# Substitutions in a minibinder against a DUF2141 domain-containing protein

Target, a DUF2141 domain-containing protein: MSGQSATLTIEITKIRFEKGWIRLGLYNHPDQFPVNPSRTYDFRKTSLKDGMMEIILDDILPGTYAISLLDDVNGNDQMDYKLVKIPGEGFGFSNNIKPGLKHPPYDQCSFLIPEGQYRIRIEMQYFGKKT

Starting minibinder: SEEEEEDKEIEALAKRLDEAERALEAAAESAAGSGGDDEEELASLIYLAWAAIIRLIFDLPDLRRRLRNRRRERERERERERES

In silico complex, binder last:
Amino acid sequence: MSGQSATLTIEITKIRFEKGWIRLGLYNHPDQFPVNPSRTYDFRKTSLKDGMMEIILDDILPGTYAISLLDDVNGNDQMDYKLVKIPGEGFGFSNNIKPGLKHPPYDQCSFLIPEGQYRIRIEMQYFGKKT
Amino acid sequence: SEEEEEDKEIEALAKRLDEAERALEAAAESAAGSGGDDEEELASLIYLAWAAIIRLIFDLPDLRRRLRNRRRERERERERERES
């Protein structure tokens, strides 16, 4: 157990807003996806480079996982965006699956994290229209 | 019991998540009957439903913690009222 370890680097791209946080859900079982992540993490957006940010997760047991992301732009100025029609917040899923009428299946979002270093890329998705 | 009431509230939030998914299906069926511009409208509805669903996924643990804190606060208030 203690001799097996993975480090996962997550490159998040197309982040539209510099304020707020990236929230990450990590799932290691299909029954939890997407409602009950095994772990959640909050990362303050401190330095974006062309809409890109890296997140590093240490001490991951090798295995199969899925990831969900939320771009939580929530500032004091954004009180009206707490309604159901919130156009500023983005989301993402591992393997860049775009959800349809149902939540994406876990097996389409899942990926294997091997022992050692591993890197994935997830694109943030936003409501596309702007007035 | 305290745990039972909190579990009911978490279940209610999970039901809202299921209802958001079903509302997406209903909106898609309605849009499918309307014509050519429905693809953009459907994509917008899918996005909005999933943004709401993802937000709720992250808010549930925080809501559980806040509900526990409110329950403890009400219990302390009832104790003070009985002493006065």
């Amino acid at each position: 157990m203690s001799g097996q370890s993975a480090t996962l680097t997550i490159e998040i791209t197309k982040i539209r807003f510099e304020k707020g946080w990236i929230r990450l859900g990590l799932y290691n079982h299909p029954d939890q996806f997407p409602v009950n992540p095994s772990r959640t993490y909050d990362f303050r957006k401190t330095s974006l480079k062309d809409g890109m940010m890296e997140i590093i997760l240490d001490d991951i047991l090798p295995g199969t996982y899925a990831i969900s992301l939320l771009d939580d732009v929530n500032g004091n100025d954004q009180m009206d965006y707490k309604l159901v029609k919130i156009p500023g917040e983005g989301f993402g899923f591992s393997n860049n699956i775009k959800p349809g009428l149902k939540h994406p299946p876990y097996d389409q979002c899942s990926f294997l994290i091997p022992e050692g270093q591993y890197r994935i890329r997830i694109e943030m998705q936003y409501f596309g229209k702007k007035t | 019991s305290e745990e039972e009431e909190e579990d009911k509230e978490i279940e209610a939030l999970a039901k809202r998540l299921d209802e958001a998914e079903r509302a997406l299906e209903a909106a898609a069926e309605s849009a499918a009957g309307s014509g050519g511009d429905d693809e953009e409208e459907l994509a917008s509805l899918i996005y909005l439903a999933w943004a709401a669903i993802i937000r709720l996924i992250f808010d549930l643990p925080d809501l559980r913690r806040r509900l526990r804190n409110r329950r403890r606060e009400r219990e302390r208030e009832r104790e003070r009222e009985r002493e006065s």

All structures and binding outcomes here are computed rather than measured.

## Trial 1: E21N and E40M

Relative to the starting sequence, E21N in helix 1 and E40M in helix 2 give a roughly equivalent predicted binder. Neither version docks reliably, so there are no contacts to compare. The start remains the parent sequence, on which the next substitutions are made.

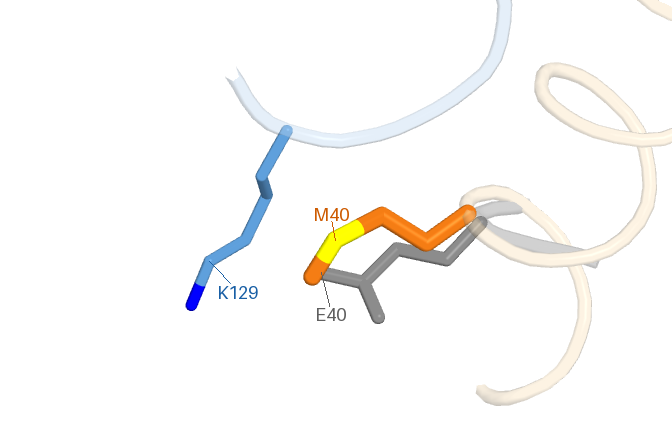
E40M near target K129, with the old side chain in gray, the new one in orange and the target in blue. The close-ups each come from a single predicted structure, whose polar contacts are dashed; a bond that most other predictions lack is treated as absent in the text.

## Trial 2: R55Y and F58Y

Modelling suggests that R55Y and F58Y hinder recognition of the target. Helix 2 loses a positive charge and gains hydroxyl groups, but with docking still uncertain, contacts cannot explain the decline. Both are dropped.

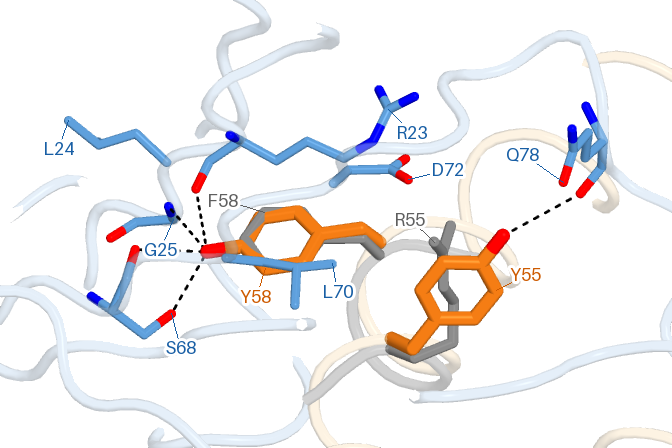
R55Y and F58Y with target residues including R23, L70 and D72.

## Trial 3: E6L and S44L

The predicted effect of E6L and S44L on binding is positive. The binder now takes a defined position, with L44 in helix 2 against target F127, while L6 in helix 1 makes no lasting contact. Leucine suits an aromatic neighbor better than serine does, so S44L is the likelier contributor, though it is not tested alone. Both enter the parent sequence.

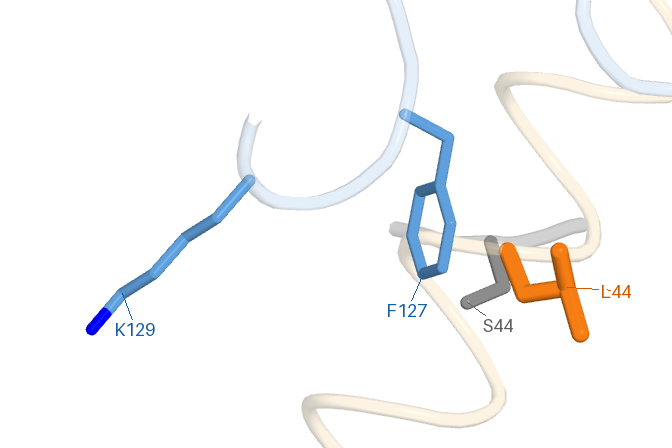
S44L with target F127 and K129.

## Trial 4: I54W and I57Y

After I54W and I57Y, the modelled interface is plausibly less stable. In the parent's helix 2, I54 lies against target L70, F91 and F93, and I57 against target P34, V35 and P37. With the aromatic replacements, docking becomes uncertain, perhaps because these hydrophobic patches lack room. Neither is kept.

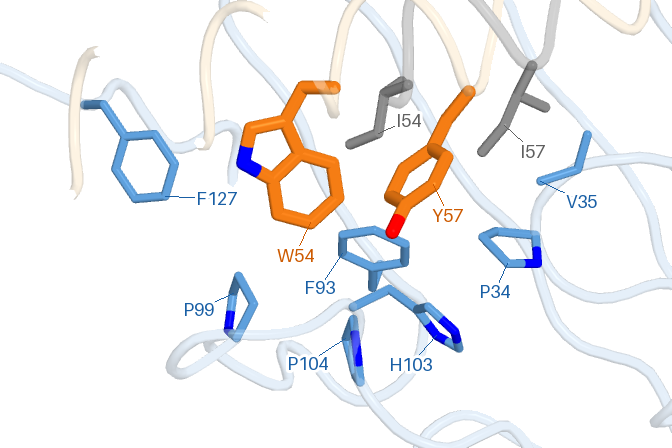
I54W and I57Y with target residues including P34, V35 and F93.

## Trial 5: S84Q

With S84Q, predicted binding stays about where it was. Neither serine nor glutamine at the binder's C-terminus holds a target contact, and the parent sequence stands.

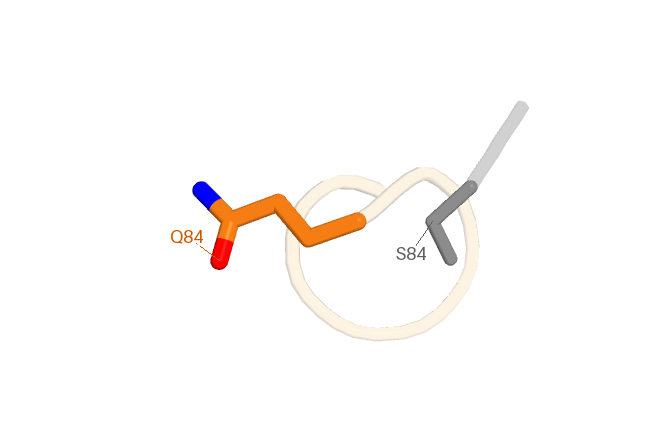
S84Q, with no target residue close enough to draw.

## Trial 6: R55Y

Swapped into the parent sequence, R55Y impairs predicted binding. Binder R55 forms a salt bridge with target D72, despite lying near the like-charged target R23. Neutral tyrosine cannot form that bridge, which may be why the binder no longer docks clearly. R55 stays.

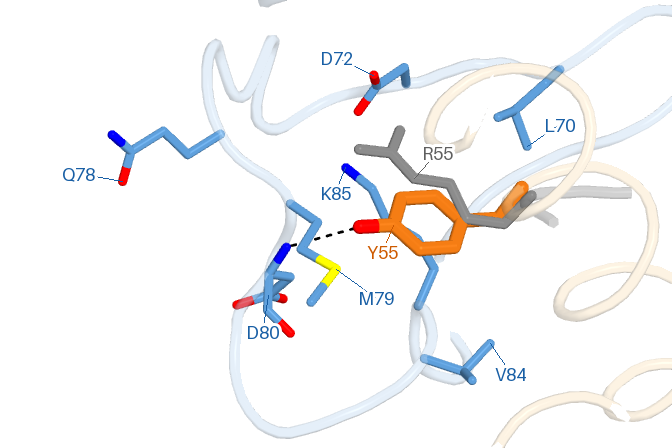
R55Y with target residues including L70, D72 and Q78.

## Trial 7: I54Y and R66Y

Relative to the parent sequence, I54Y and R66Y make a far poorer predicted binder. Binder I54 rests on target L70, F91 and F93, whereas R66, further along helix 2, only grazes target Y81. The variant has no dependable placement. A bulky, hydroxyl-bearing ring may fit badly at 54, but either substitution could contribute, and both are discarded.

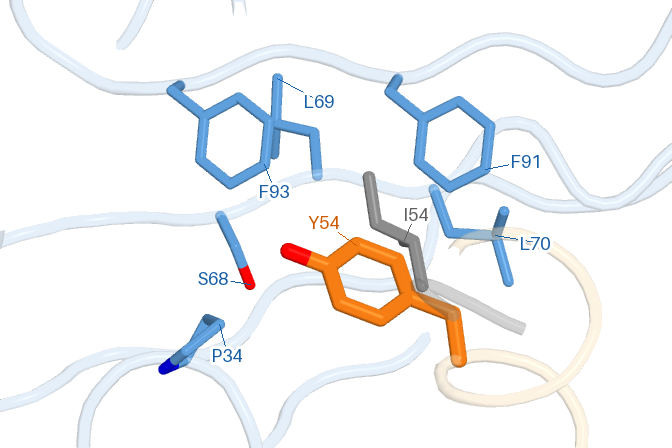
I54Y with target residues including L70, F91 and F93.

## Trial 8: L44M and F58A

The prediction is that L44M and F58A hinder recognition. In the parent, L44 meets target F127, and F58 covers target R23, L24, G25, T40 and L70. Afterward, docking is unresolved. Removing the ring seems more disruptive than exchanging leucine for methionine, although the effects are not separated. Neither carries forward.

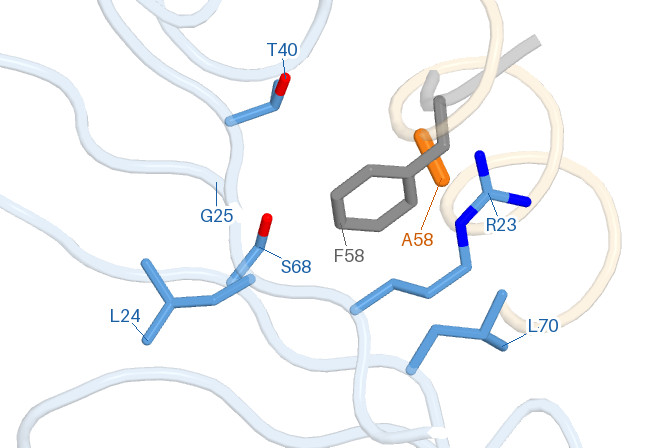
F58A with target residues including R23, G25, T40 and L70.

## Trial 9: P61Q

The effect of P61Q on computed binding is strongly positive. Binder P61 touches target P37, and glutamine keeps that contact while also reaching target T40. Proline cannot donate a backbone hydrogen bond, so replacing it may also steady helix 2 beside the interface. Q61 joins the parent sequence.

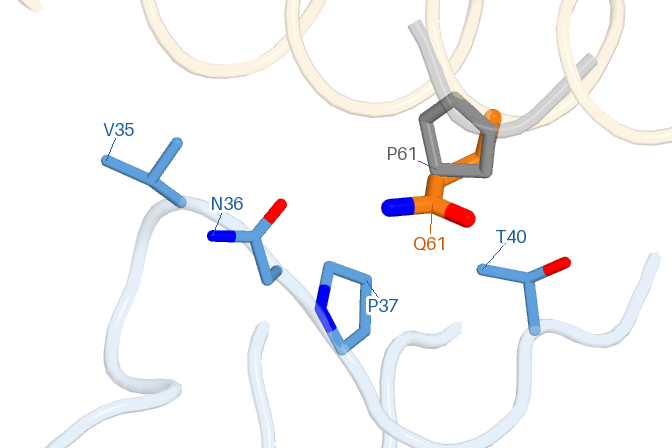
P61Q with target V35, N36, P37 and T40.

## Trial 10: I54L and I57V

The modelled interface after I54L and I57V is plausibly more stable. Binder L54 keeps target F91 and F93 but leaves L70, and V57 retains target V35 and P37. Nearby, the backbone of binder F58 gains a hydrogen bond to target R23, while binder A51 parts from target F91. The reshaped aliphatic pair may let the helix seat better. Both are kept, with neither singled out for credit.

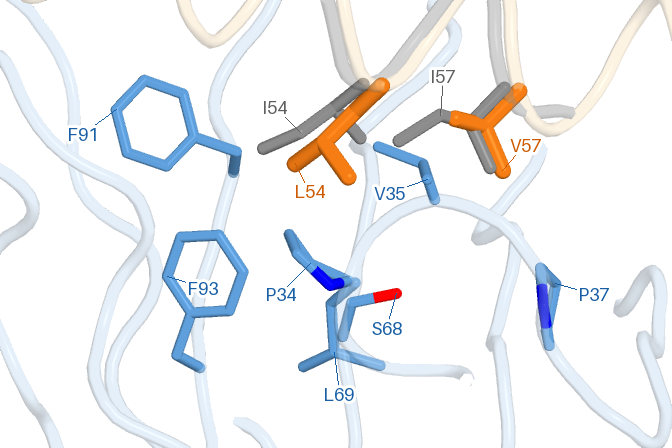
I54L and I57V with target residues including V35, P37, F91 and F93.

## Trial 11: A28L and F58I

With A28L and F58I, predicted binding goes down sharply. Binder A28 in helix 1 touches target L101, and leucine adds target K102 and H103. However, I58 keeps only packing against target R23, losing the ring's broad coverage and the backbone hydrogen bond. Binder E21 also loses its hydrogen bond to target H103, and binder L24 and L42 leave target L101. Both a displaced helix 1 and the missing ring could be responsible. The pair is rejected.

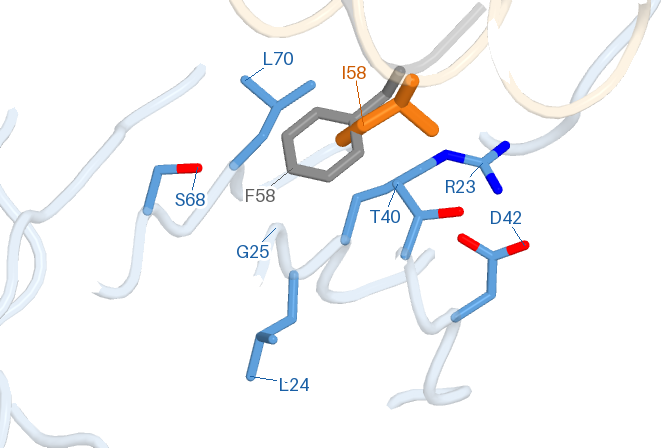
F58I with target residues including R23, G25, T40 and L70.

## Trial 12: D59N

Placed in the parent sequence, D59N hardly alters expected binding. Binder D59 forms a salt bridge with target R23 and touches target Y81. Asparagine only hydrogen-bonds to R23, and the backbone bond from binder F58 disappears. The charge therefore seems dispensable, but without a gain D59 stays.

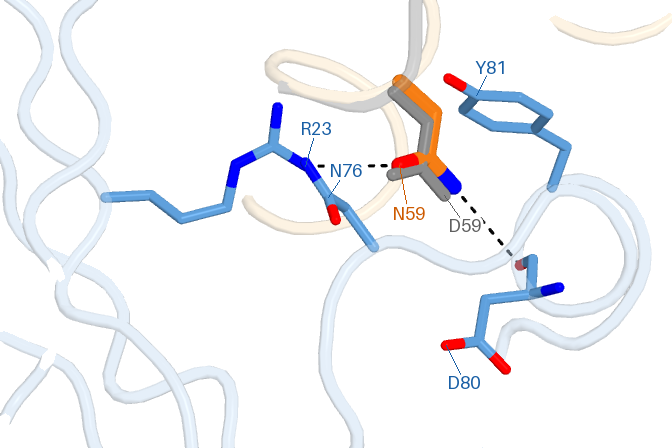
D59N with target R23, N76, D80 and Y81.

## Trial 13: R16E

Compared with the parent sequence, R16E yields an about equivalent predicted binder. R16 in helix 1 leans on target Y81, while glutamate finds no steady partner, suggesting that this contact adds little. R16 is retained.

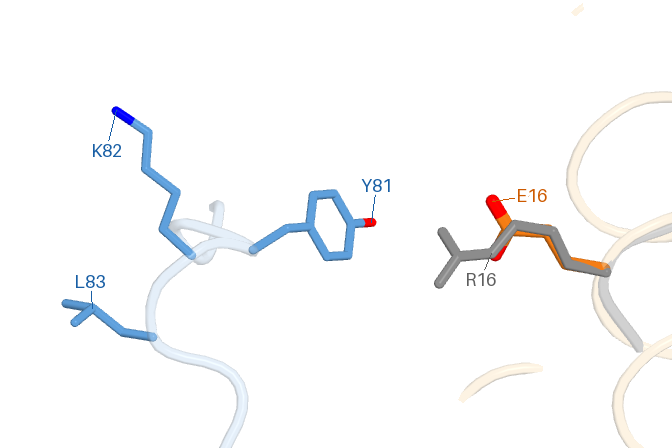
R16E with target Y81, K82 and L83.

## Trial 14: E75R and R76G

Modelling suggests that E75R and R76G scarcely affect recognition. These positions lie late in helix 2 and have no persistent target contact before or after. The parent sequence is unchanged.

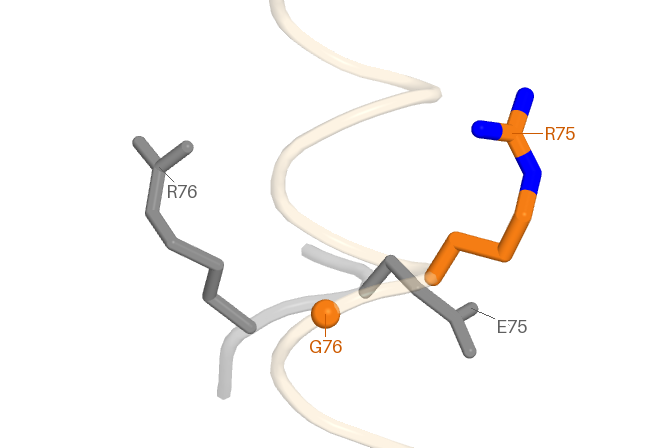
E75R and R76G, with no target residue close enough to draw.

## Trial 15: A27R and F58W

The expected effect of A27R and F58W on binding is negative. In helix 1, R27 rests on target L101, which alanine only brushes. Binder W58 meets target R23 and D42 but gives up target L24, G25, T40 and L70, along with the backbone bond. Binder Y47 gains target P87, yet binder D59 and D62 lose their salt bridges to target R23. The larger ring may disturb the arrangement around R23, though A27R could share the blame. Neither is adopted.

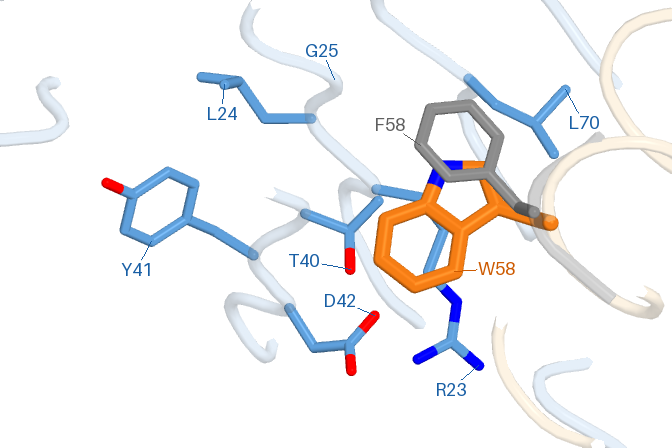
F58W with target residues including R23, T40, D42 and L70.

## Trial 16: L17A

After L17A, the modelled interface is plausibly much less stable. L17 in helix 1 only skims target V35. Alanine loses that touch, and binder E21 loses its hydrogen bond to target H103. So little direct contact hardly explains the drop; leucine may instead help hold helix 1 in position. L17 stays.

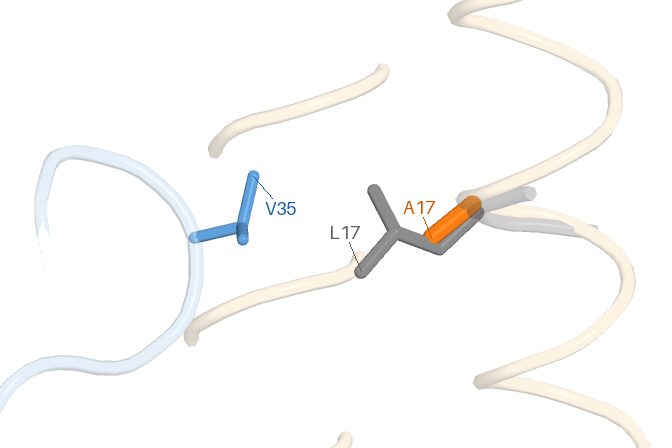
L17A with target V35.

## Trial 17: R66F

With R66F, computed binding goes down. Neither side chain steadily contacts the target. The backbone bond from binder F58 to target R23 is lost, but D59N loses it without penalty, so the contacts leave this result unexplained. R66 remains.

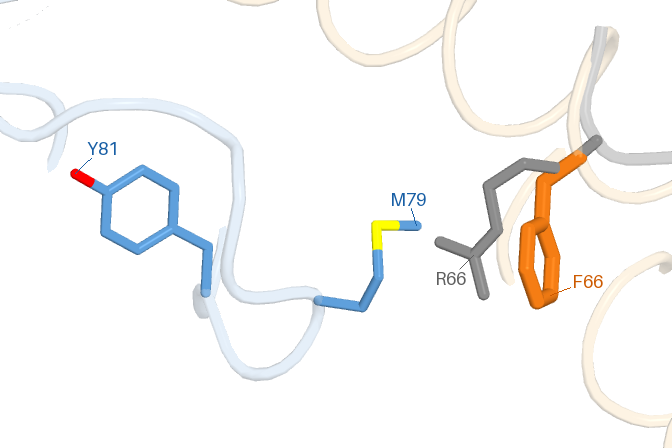
R66F with target M79 and Y81.

## Trial 18: D59N and S84Q

Swapped in together, D59N and S84Q leave predicted binding essentially unaltered. Binder N59 again trades the salt bridge to target R23 for a hydrogen bond and leaves target Y81. Binder F58 loses its backbone bond, and Q84 has no steady partner. This agrees with each single trial, and neither substitution is kept.

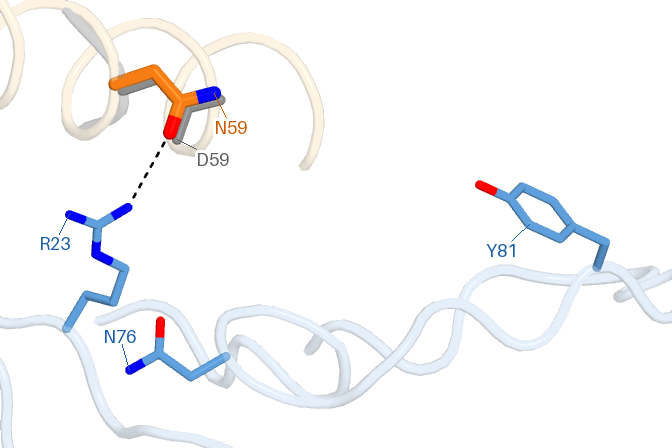
D59N with target R23, N76 and Y81.

## Trial 19: R55K

Relative to the parent sequence, R55K gives a comparable predicted binder. Binder R55 now lies against target L70 and forms salt bridges with target D72 and E89. Lysine keeps L70 and D72, loses E89 and approaches the positive target R23. Taken with R55Y, this suggests that a positive charge reaching D72 is what matters. R55 stays.

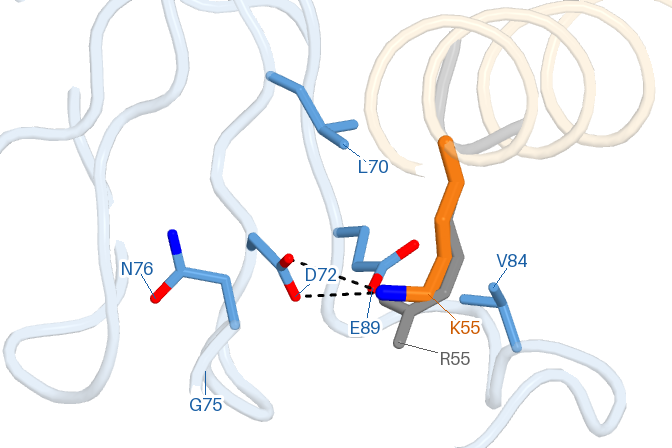
R55K with target residues including L70, D72 and E89.

## The design with E6L, S44L, I54L, I57V and P61Q

The best design overall is: SEEEELDKEIEALAKRLDEAERALEAAAESAAGSGGDDEEELALLIYLAWAAILRLVFDLQDLRRRLRNRRRERERERERERES

It has a confidently modelled interface and is predicted to bind far better than the start.

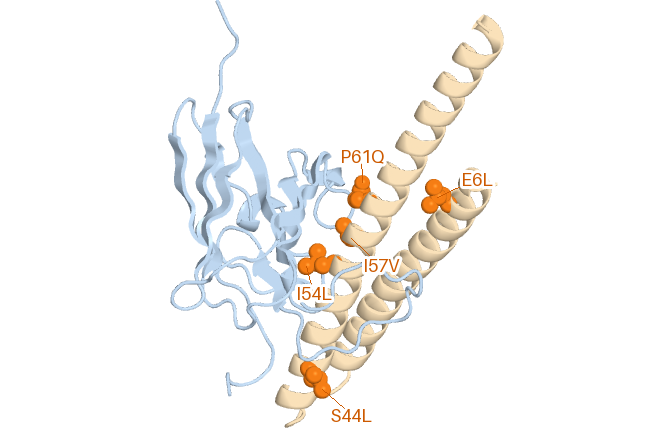
The whole final complex, with the target pale blue, the binder pale orange and side chains that differ from the start as orange spheres.

## What this target wants from a binder

The predictions favor a helix 2 with moderately sized aliphatic side chains: L44 on target F127, L54 on target F91 and F93, and V57 on target V35 and P37. They favor phenylalanine at 58, spread across target R23, L24, G25, T40 and L70. All these preferences come from paired substitutions. Single substitutions support glutamine over proline at 61, a positive residue at 55 facing target D72, and leucine over alanine at 17.

Binder Y47 and W50, never varied, also carry the modelled interface, lying against target F91 and hydrogen-bonding to the target backbone. Helix 1 adds hydrophobic contact with target L101 and a hydrogen bond from E21 to target H103. Binder D59 and D62 pair with target R23, although asparagine serves about equally at 59.

The predictions disfavor designs with large aromatics at 54, 57 or 66, tyrosine at 55, or alanine, isoleucine, tyrosine or tryptophan at 58. The substitutions tried at 16, 75, 76 and 84 make little predicted difference.